User: The target is a cation efflux protein cytoplasmic domain-containing protein from Armatimonadota.

Target sequence: MASIDDVRGTKAARSAFGKHGIDLTMADVRVQHGVCFVRGQLKALPKWRMPSVEHEAERTASLLKRTPEIKEVVLECTYREDHFNDESGGTHKIGKHGH

Starting minibinder: SSRLYRVMRQYAPLLADILAPFDELRAEFRREGFSEREIEILREGLRYFLEHGRERPPVFPAETRRVLRRFLRVNFGVDL

Here is the predicted structure of the unmutated complex.
Amino acid sequence: MASIDDVRGTKAARSAFGKHGIDLTMADVRVQHGVCFVRGQLKALPKWRMPSVEHEAERTASLLKRTPEIKEVVLECTYREDHFNDESGGTHKIGKHGH
Amino acid sequence: SSRLYRVMRQYAPLLADILAPFDELRAEFRREGFSEREIEILREGLRYFLEHGRERPPVFPAETRRVLRRFLRVNFGVDL
């Protein structure tokens, strides 16, 4: 049974990746004993544009270390890096990249 | 609708982890913008899915599907 702190950490971690435009559909992100494990494949959400999914994931992981329930983030994942120029999608950015 | 079901099946262990301490997480859902009605819909949707839905796709009302999709977007980084 996961502790409430680990459940909160898992919610926070998955939400942070989503807010940074990272699709977790093919990923396993969970916090166990304060350590956030990221496994599987990370890719950009539809309509998001980012130069590197890997770099964005690393930025997200760094920010997650500020979360009280998370002591460490371990990236053991692969990345789908696509051409990120989206001529129609650039005007629909949402979140931190769309301000 | 079938995509929502597949995602919930994929995440079933994590959904169970959220449902078990659900009352302790209510304040977080409120801060995420869920109304009290939406929080109850979420709780019941997760409960029903975890009890019955893994064997056969449940038929959720449109409002329940909307709440579940928003929950997955906000809490799981999945946009359906």

Expert: All structures and effects on binding here are computed rather than measured, so they may be mistaken.

User: What does E28D do to the binder?

Expert: Predicted affinity increases. In binder helix 1, E28 rests against the target's R8 and forms a salt bridge with it. The shorter D28 keeps only the bridge, and binder L14 loses contact with target R14, so the contacts don't explain the gain. This mutant becomes the baseline.

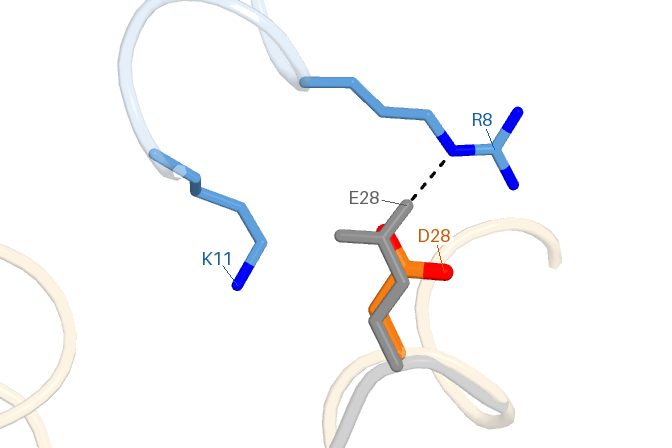
E28D beside target R8 and K11, with the old side chain gray, the new one orange and target residues blue. Dashes in these pictures mark polar contacts in a single prediction; the text counts only contacts that most of the models share.

User: What about Y11L+F29L, both in helix 1?

Expert: The calculation strongly disfavors the pair and finds no reliable bound structure. Binder Y11 lies against target R14 and hydrogen-bonds to it and to the backbone of target L24 and A27, while F29 only grazes target K11. Leucine's side chain cannot make those bonds, a plausible cause, though this mutant doesn't separate the two mutations.

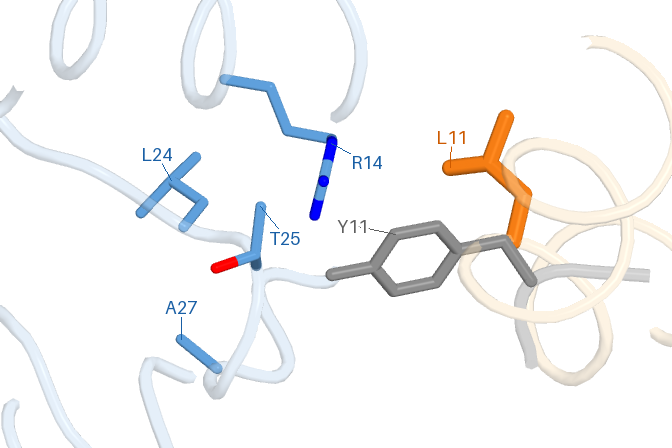
Y11L with target R14, L24, T25 and A27.

User: And D28N?

Expert: Predicted affinity is much lower, and the binder's placement becomes uncertain. Asparagine is about the size of aspartate but neutral, which suggests that the salt bridge to target R8 matters. D28 stays.

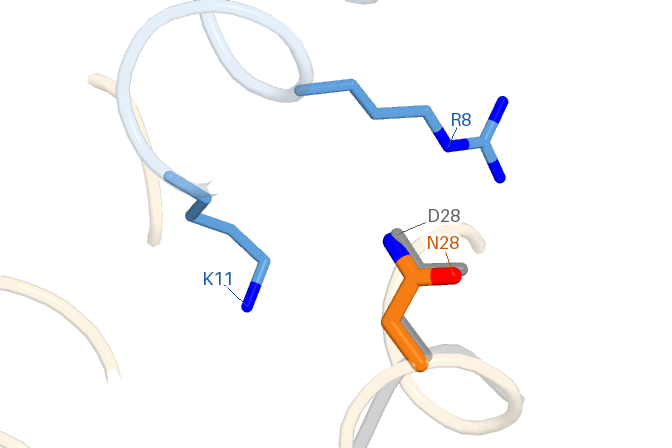
D28N overlaid on the baseline pose, near target R8 and K11.

User: How does L25G fare?

Expert: Predicted affinity decreases sharply, with no dependable model of the complex. L25, in helix 1, sits against target I4. Glycine removes that hydrophobic side chain and may also loosen the helix.

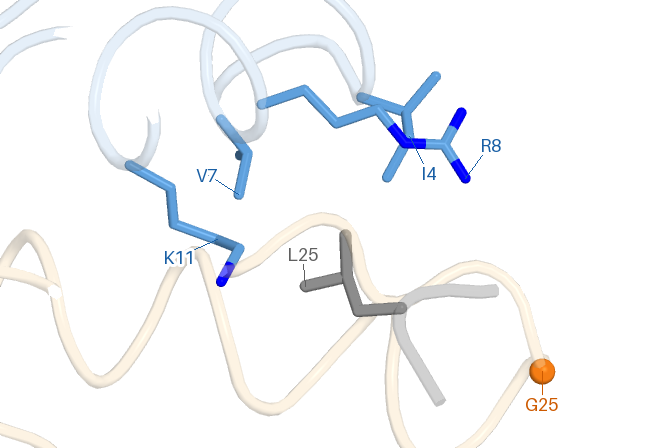
L25G overlaid on the baseline pose, with target I4, V7, R8 and K11.

User: What happens with P21H?

Expert: The calculation favors it. In helix 1, P21 touches only target I4, whereas H21 contacts S3 and I4 and hydrogen-bonds to the backbone of A2. Binder D17 also gains a bond to that backbone, and binder E24 gains contact with I4. Histidine's larger, polar ring probably suits this end of the target, and removing proline may help the helix. P21H joins the baseline.

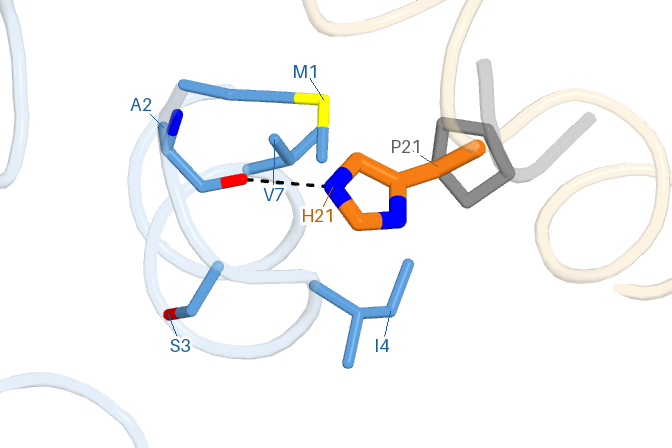
P21H with target M1, A2, S3, I4 and V7.

User: And N75K, in helix 3?

Expert: Predicted affinity is far lower, and no convincing binding mode emerges. Binder N75 touches and hydrogen-bonds to target K11, so a lysine here would probably set two positive charges against each other.

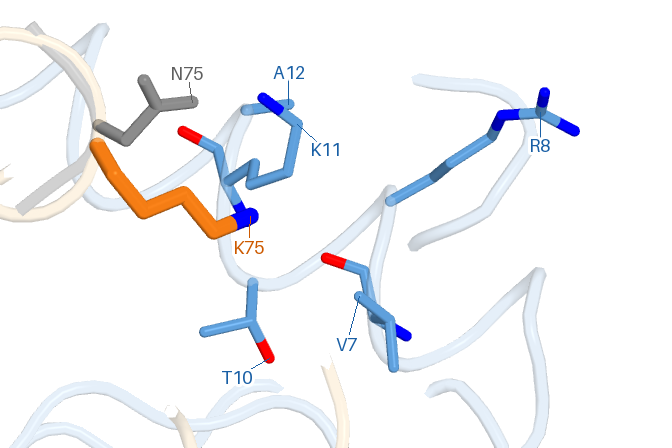
N75K overlaid on the baseline pose, near target R8, T10 and K11.

User: What does E24R do?

Expert: Predicted affinity is essentially unchanged, so the baseline keeps E24. Either residue at this helix 1 position touches target I4 and makes a backbone hydrogen bond with target R8. Neither contact needs an acid, which may be why arginine is tolerated despite its like charge near R8.

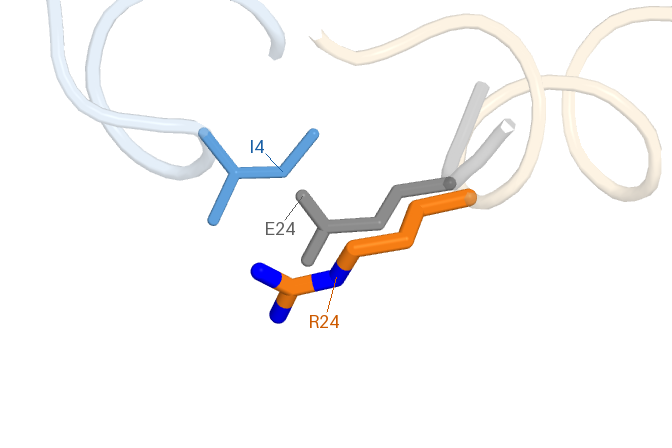
E24R beside target I4.

User: How about F76M?

Expert: Predicted affinity is higher, and M76 is carried forward. In helix 3, both residues lie against target R14 and form a backbone hydrogen bond with it. Flexible methionine might fit the arginine more closely, but the contacts show no difference.

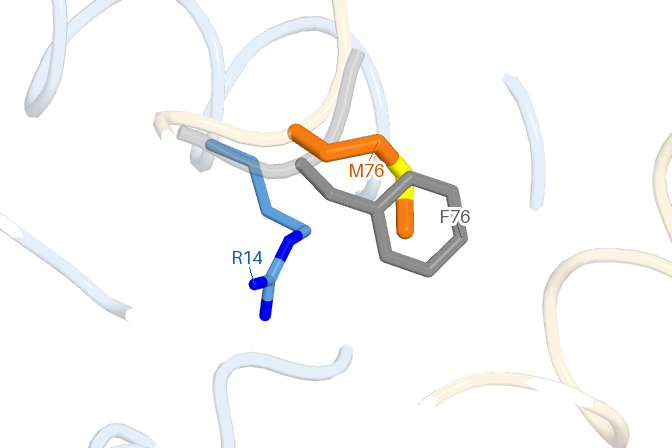
F76M beside target R14.

User: What comes of A20W+N75E?

Expert: The pair is disfavored by the calculation and is not kept. In helix 1, W20 settles against target M1, which A20 hardly reaches, while E75 replaces a hydrogen bond to target K11 with a salt bridge. Both look helpful, so the contacts leave the decrease unexplained, and neither mutation can be singled out.

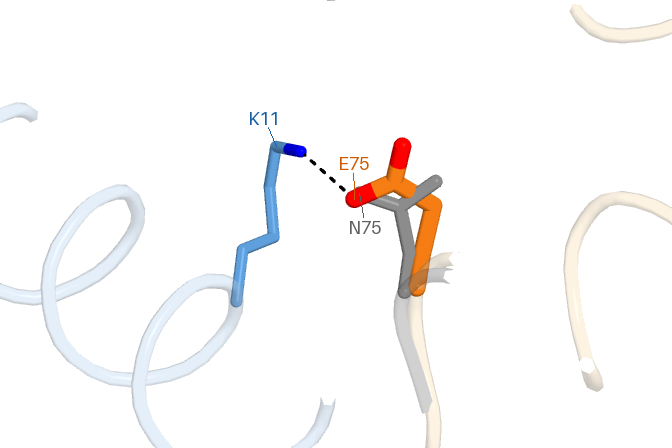
N75E beside target K11.

User: And S2D+E32D?

Expert: Predicted affinity increases, and both mutations enter the baseline. Binder position 2 is in a loop and has no lasting target contact either way. In helix 1, D32 retains the salt bridge that E32 makes with target K11, while binder N75 loses its hydrogen bond to that lysine. It is unclear which mutation helps, or why.

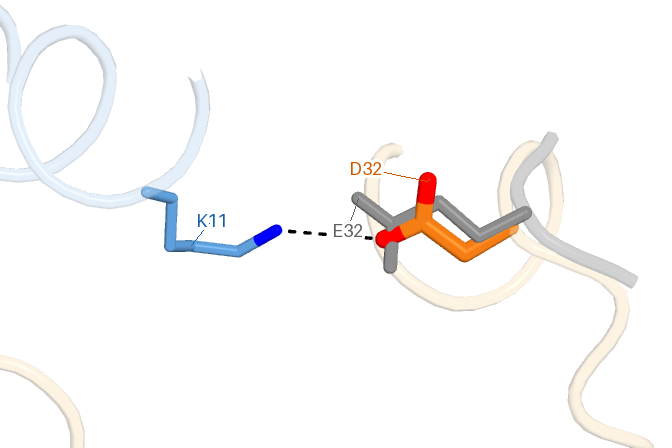
E32D beside target K11.

User: What is the effect of D17R?

Expert: There is a large decrease in predicted affinity, and the binder has no well-defined placement. D17, in helix 1, rests against target A2. A long, positive side chain may fit poorly by the target's amino terminus, though size and charge can't be told apart here.

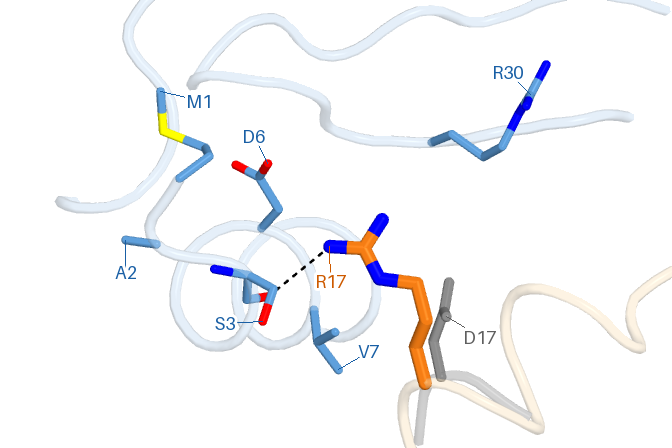
D17R with target M1, A2, S3, D6, V7 and R30.

User: What about L25V?

Expert: The calculation strongly disfavors it. Where leucine sits against target I4, the shorter valine only brushes I4 and R8. Binder E24 loses its backbone hydrogen bond with R8, and binder R31 brings a like charge near that arginine. Being hydrophobic seems insufficient without leucine's reach and shape.

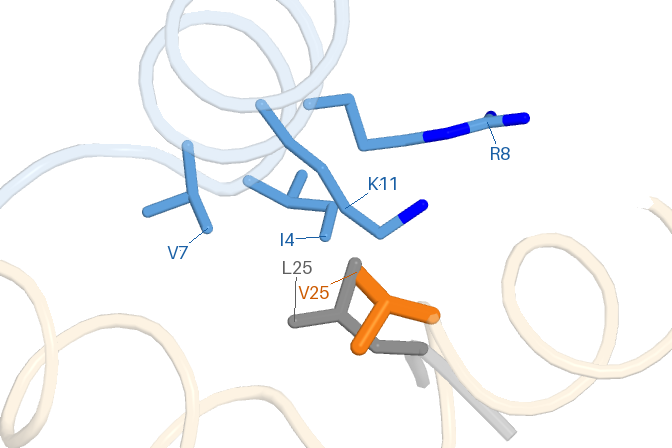
L25V with target I4, V7, R8 and K11.

User: And L25D?

Expert: Predicted affinity is much lower, with no trustworthy bound arrangement. Although target R8 and K11 are nearby, a short, charged side chain is probably a poor substitute for leucine against the nonpolar I4.

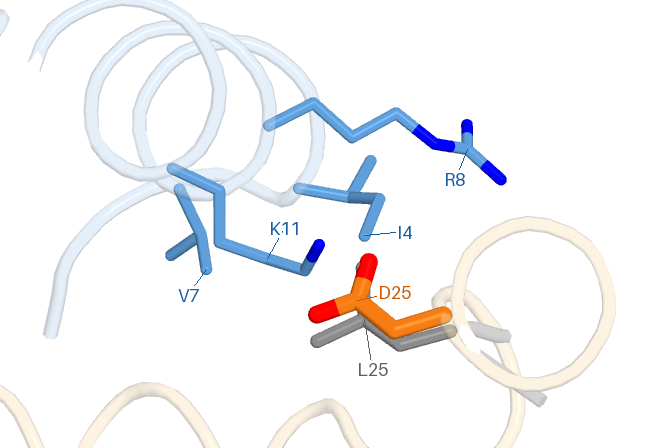
L25D overlaid on the baseline pose, with target I4, V7, R8 and K11.

User: What does F29L do alone?

Expert: Predicted affinity decreases. In the current baseline F29 presses against target K11, which leucine scarcely reaches. Binder N75 regains its hydrogen bond to K11, but binder H21 loses contact with target S3. The drop is milder than for Y11L+F29L, suggesting that Y11 matters too, although the baselines differ.

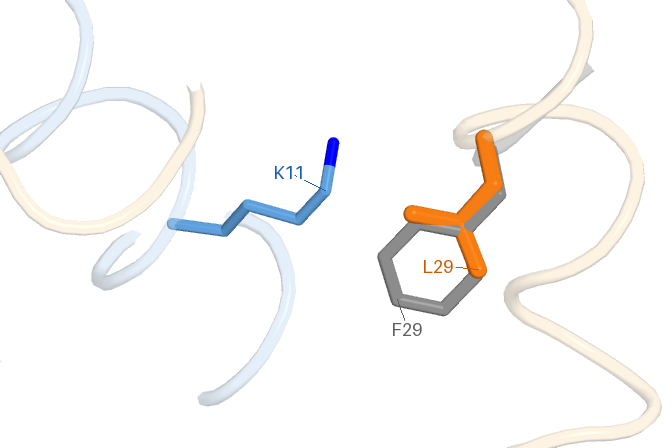
F29L beside target K11.

User: How does A20V+L25F fare?

Expert: This mutant is strongly disfavored by the calculation. V20 gains contact with target M1, and F25 extends beyond target I4 to V7, R8 and K11. Binder N75 also bonds to K11 again. However, binder D17 loses target A2, and H21 loses target S3 and V7. The bulky ring may displace the neighboring part of helix 1, but its effect isn't isolated from A20V.

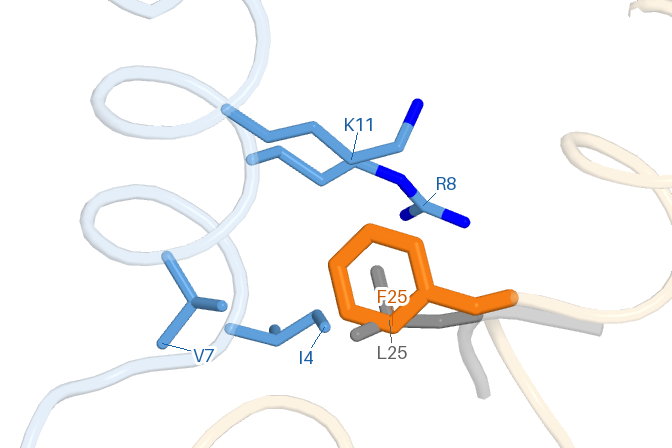
L25F with target I4, V7, R8 and K11.

User: And F29M?

Expert: Predicted affinity decreases steeply. Unlike F29 against target K11, methionine holds no consistent target contact. Binder D17 also loses target A2, although N75 recovers its bond to K11. Together with F29L, this suggests that the broad aromatic ring supports the lysine's carbon chain better than aliphatic side chains do.

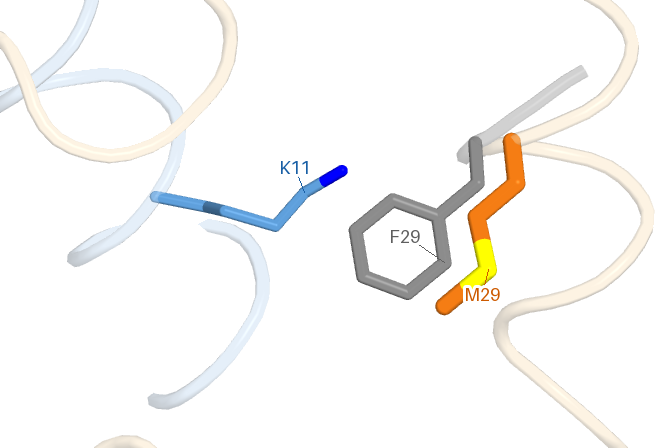
F29M beside target K11.

User: What happens with L25Y?

Expert: Predicted affinity is far lower, and the complex can't be modelled reliably. Tyrosine is probably too bulky or too polar for the space leucine fills beside target I4.

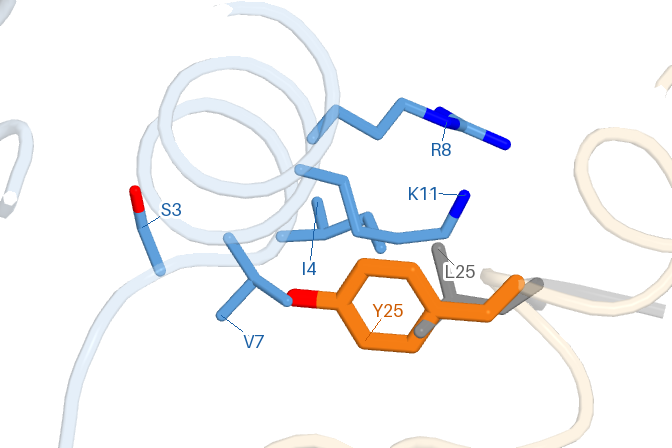
L25Y overlaid on the baseline pose, with target S3, I4, V7, R8 and K11.

User: What about M76F?

Expert: The calculation strongly disfavors this reversal, so M76 stays. Phenylalanine keeps the same contact and backbone bond with target R14, while binder N75 gains a bond to target K11 and H21 loses target S3. The direction agrees with F76M, but these small shifts don't readily account for the size of the loss.

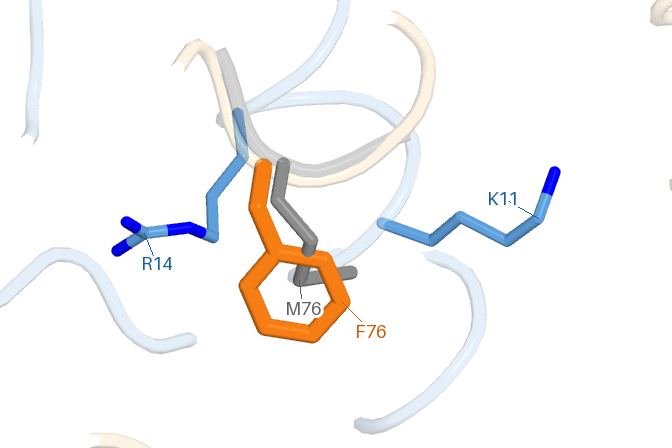
M76F with target K11 and R14.

User: Which design is best overall?

Expert: The one carrying S2D+P21H+E28D+E32D+F76M, which has a confidently modelled interface and much higher predicted affinity than the start.

Final sequence: SDRLYRVMRQYAPLLADILAHFDELRADFRRDGFSEREIEILREGLRYFLEHGRERPPVFPAETRRVLRRFLRVNMGVDL

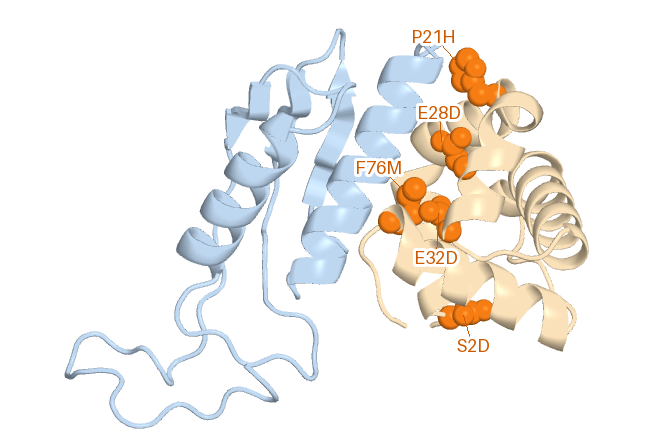
The final complex, with the target pale blue, the binder pale orange and side chains that differ from the start as orange spheres.

User: So what does this target want from a binder?

Expert: The predictions favor a helix that fits closely along the target's first residues, with histidine at binder position 21 reaching target A2, S3, I4 and V7, aspartate at 17 beside A2, and leucine at 25 against I4. They favor acids facing target R8 and K11: aspartate at binder positions 28 and 32, though the latter is only tested alongside S2D.

The same predictions prefer phenylalanine at 29 against target K11 and methionine at 76 against target R14, and probably tyrosine at 11 for its bonds to R14 and the target backbone. Binder Q10, V74 and G77 add modelled hydrogen bonds but are untested, while position 24 accepts glutamate or arginine.

The calculations argue against neutralizing binder D28, placing a positive charge at 17 or 75, removing the ring at 29, or making 25 smaller, charged or aromatic. Extra contacts alone are a poor guide, since mutants that add them can still have lower predicted affinity.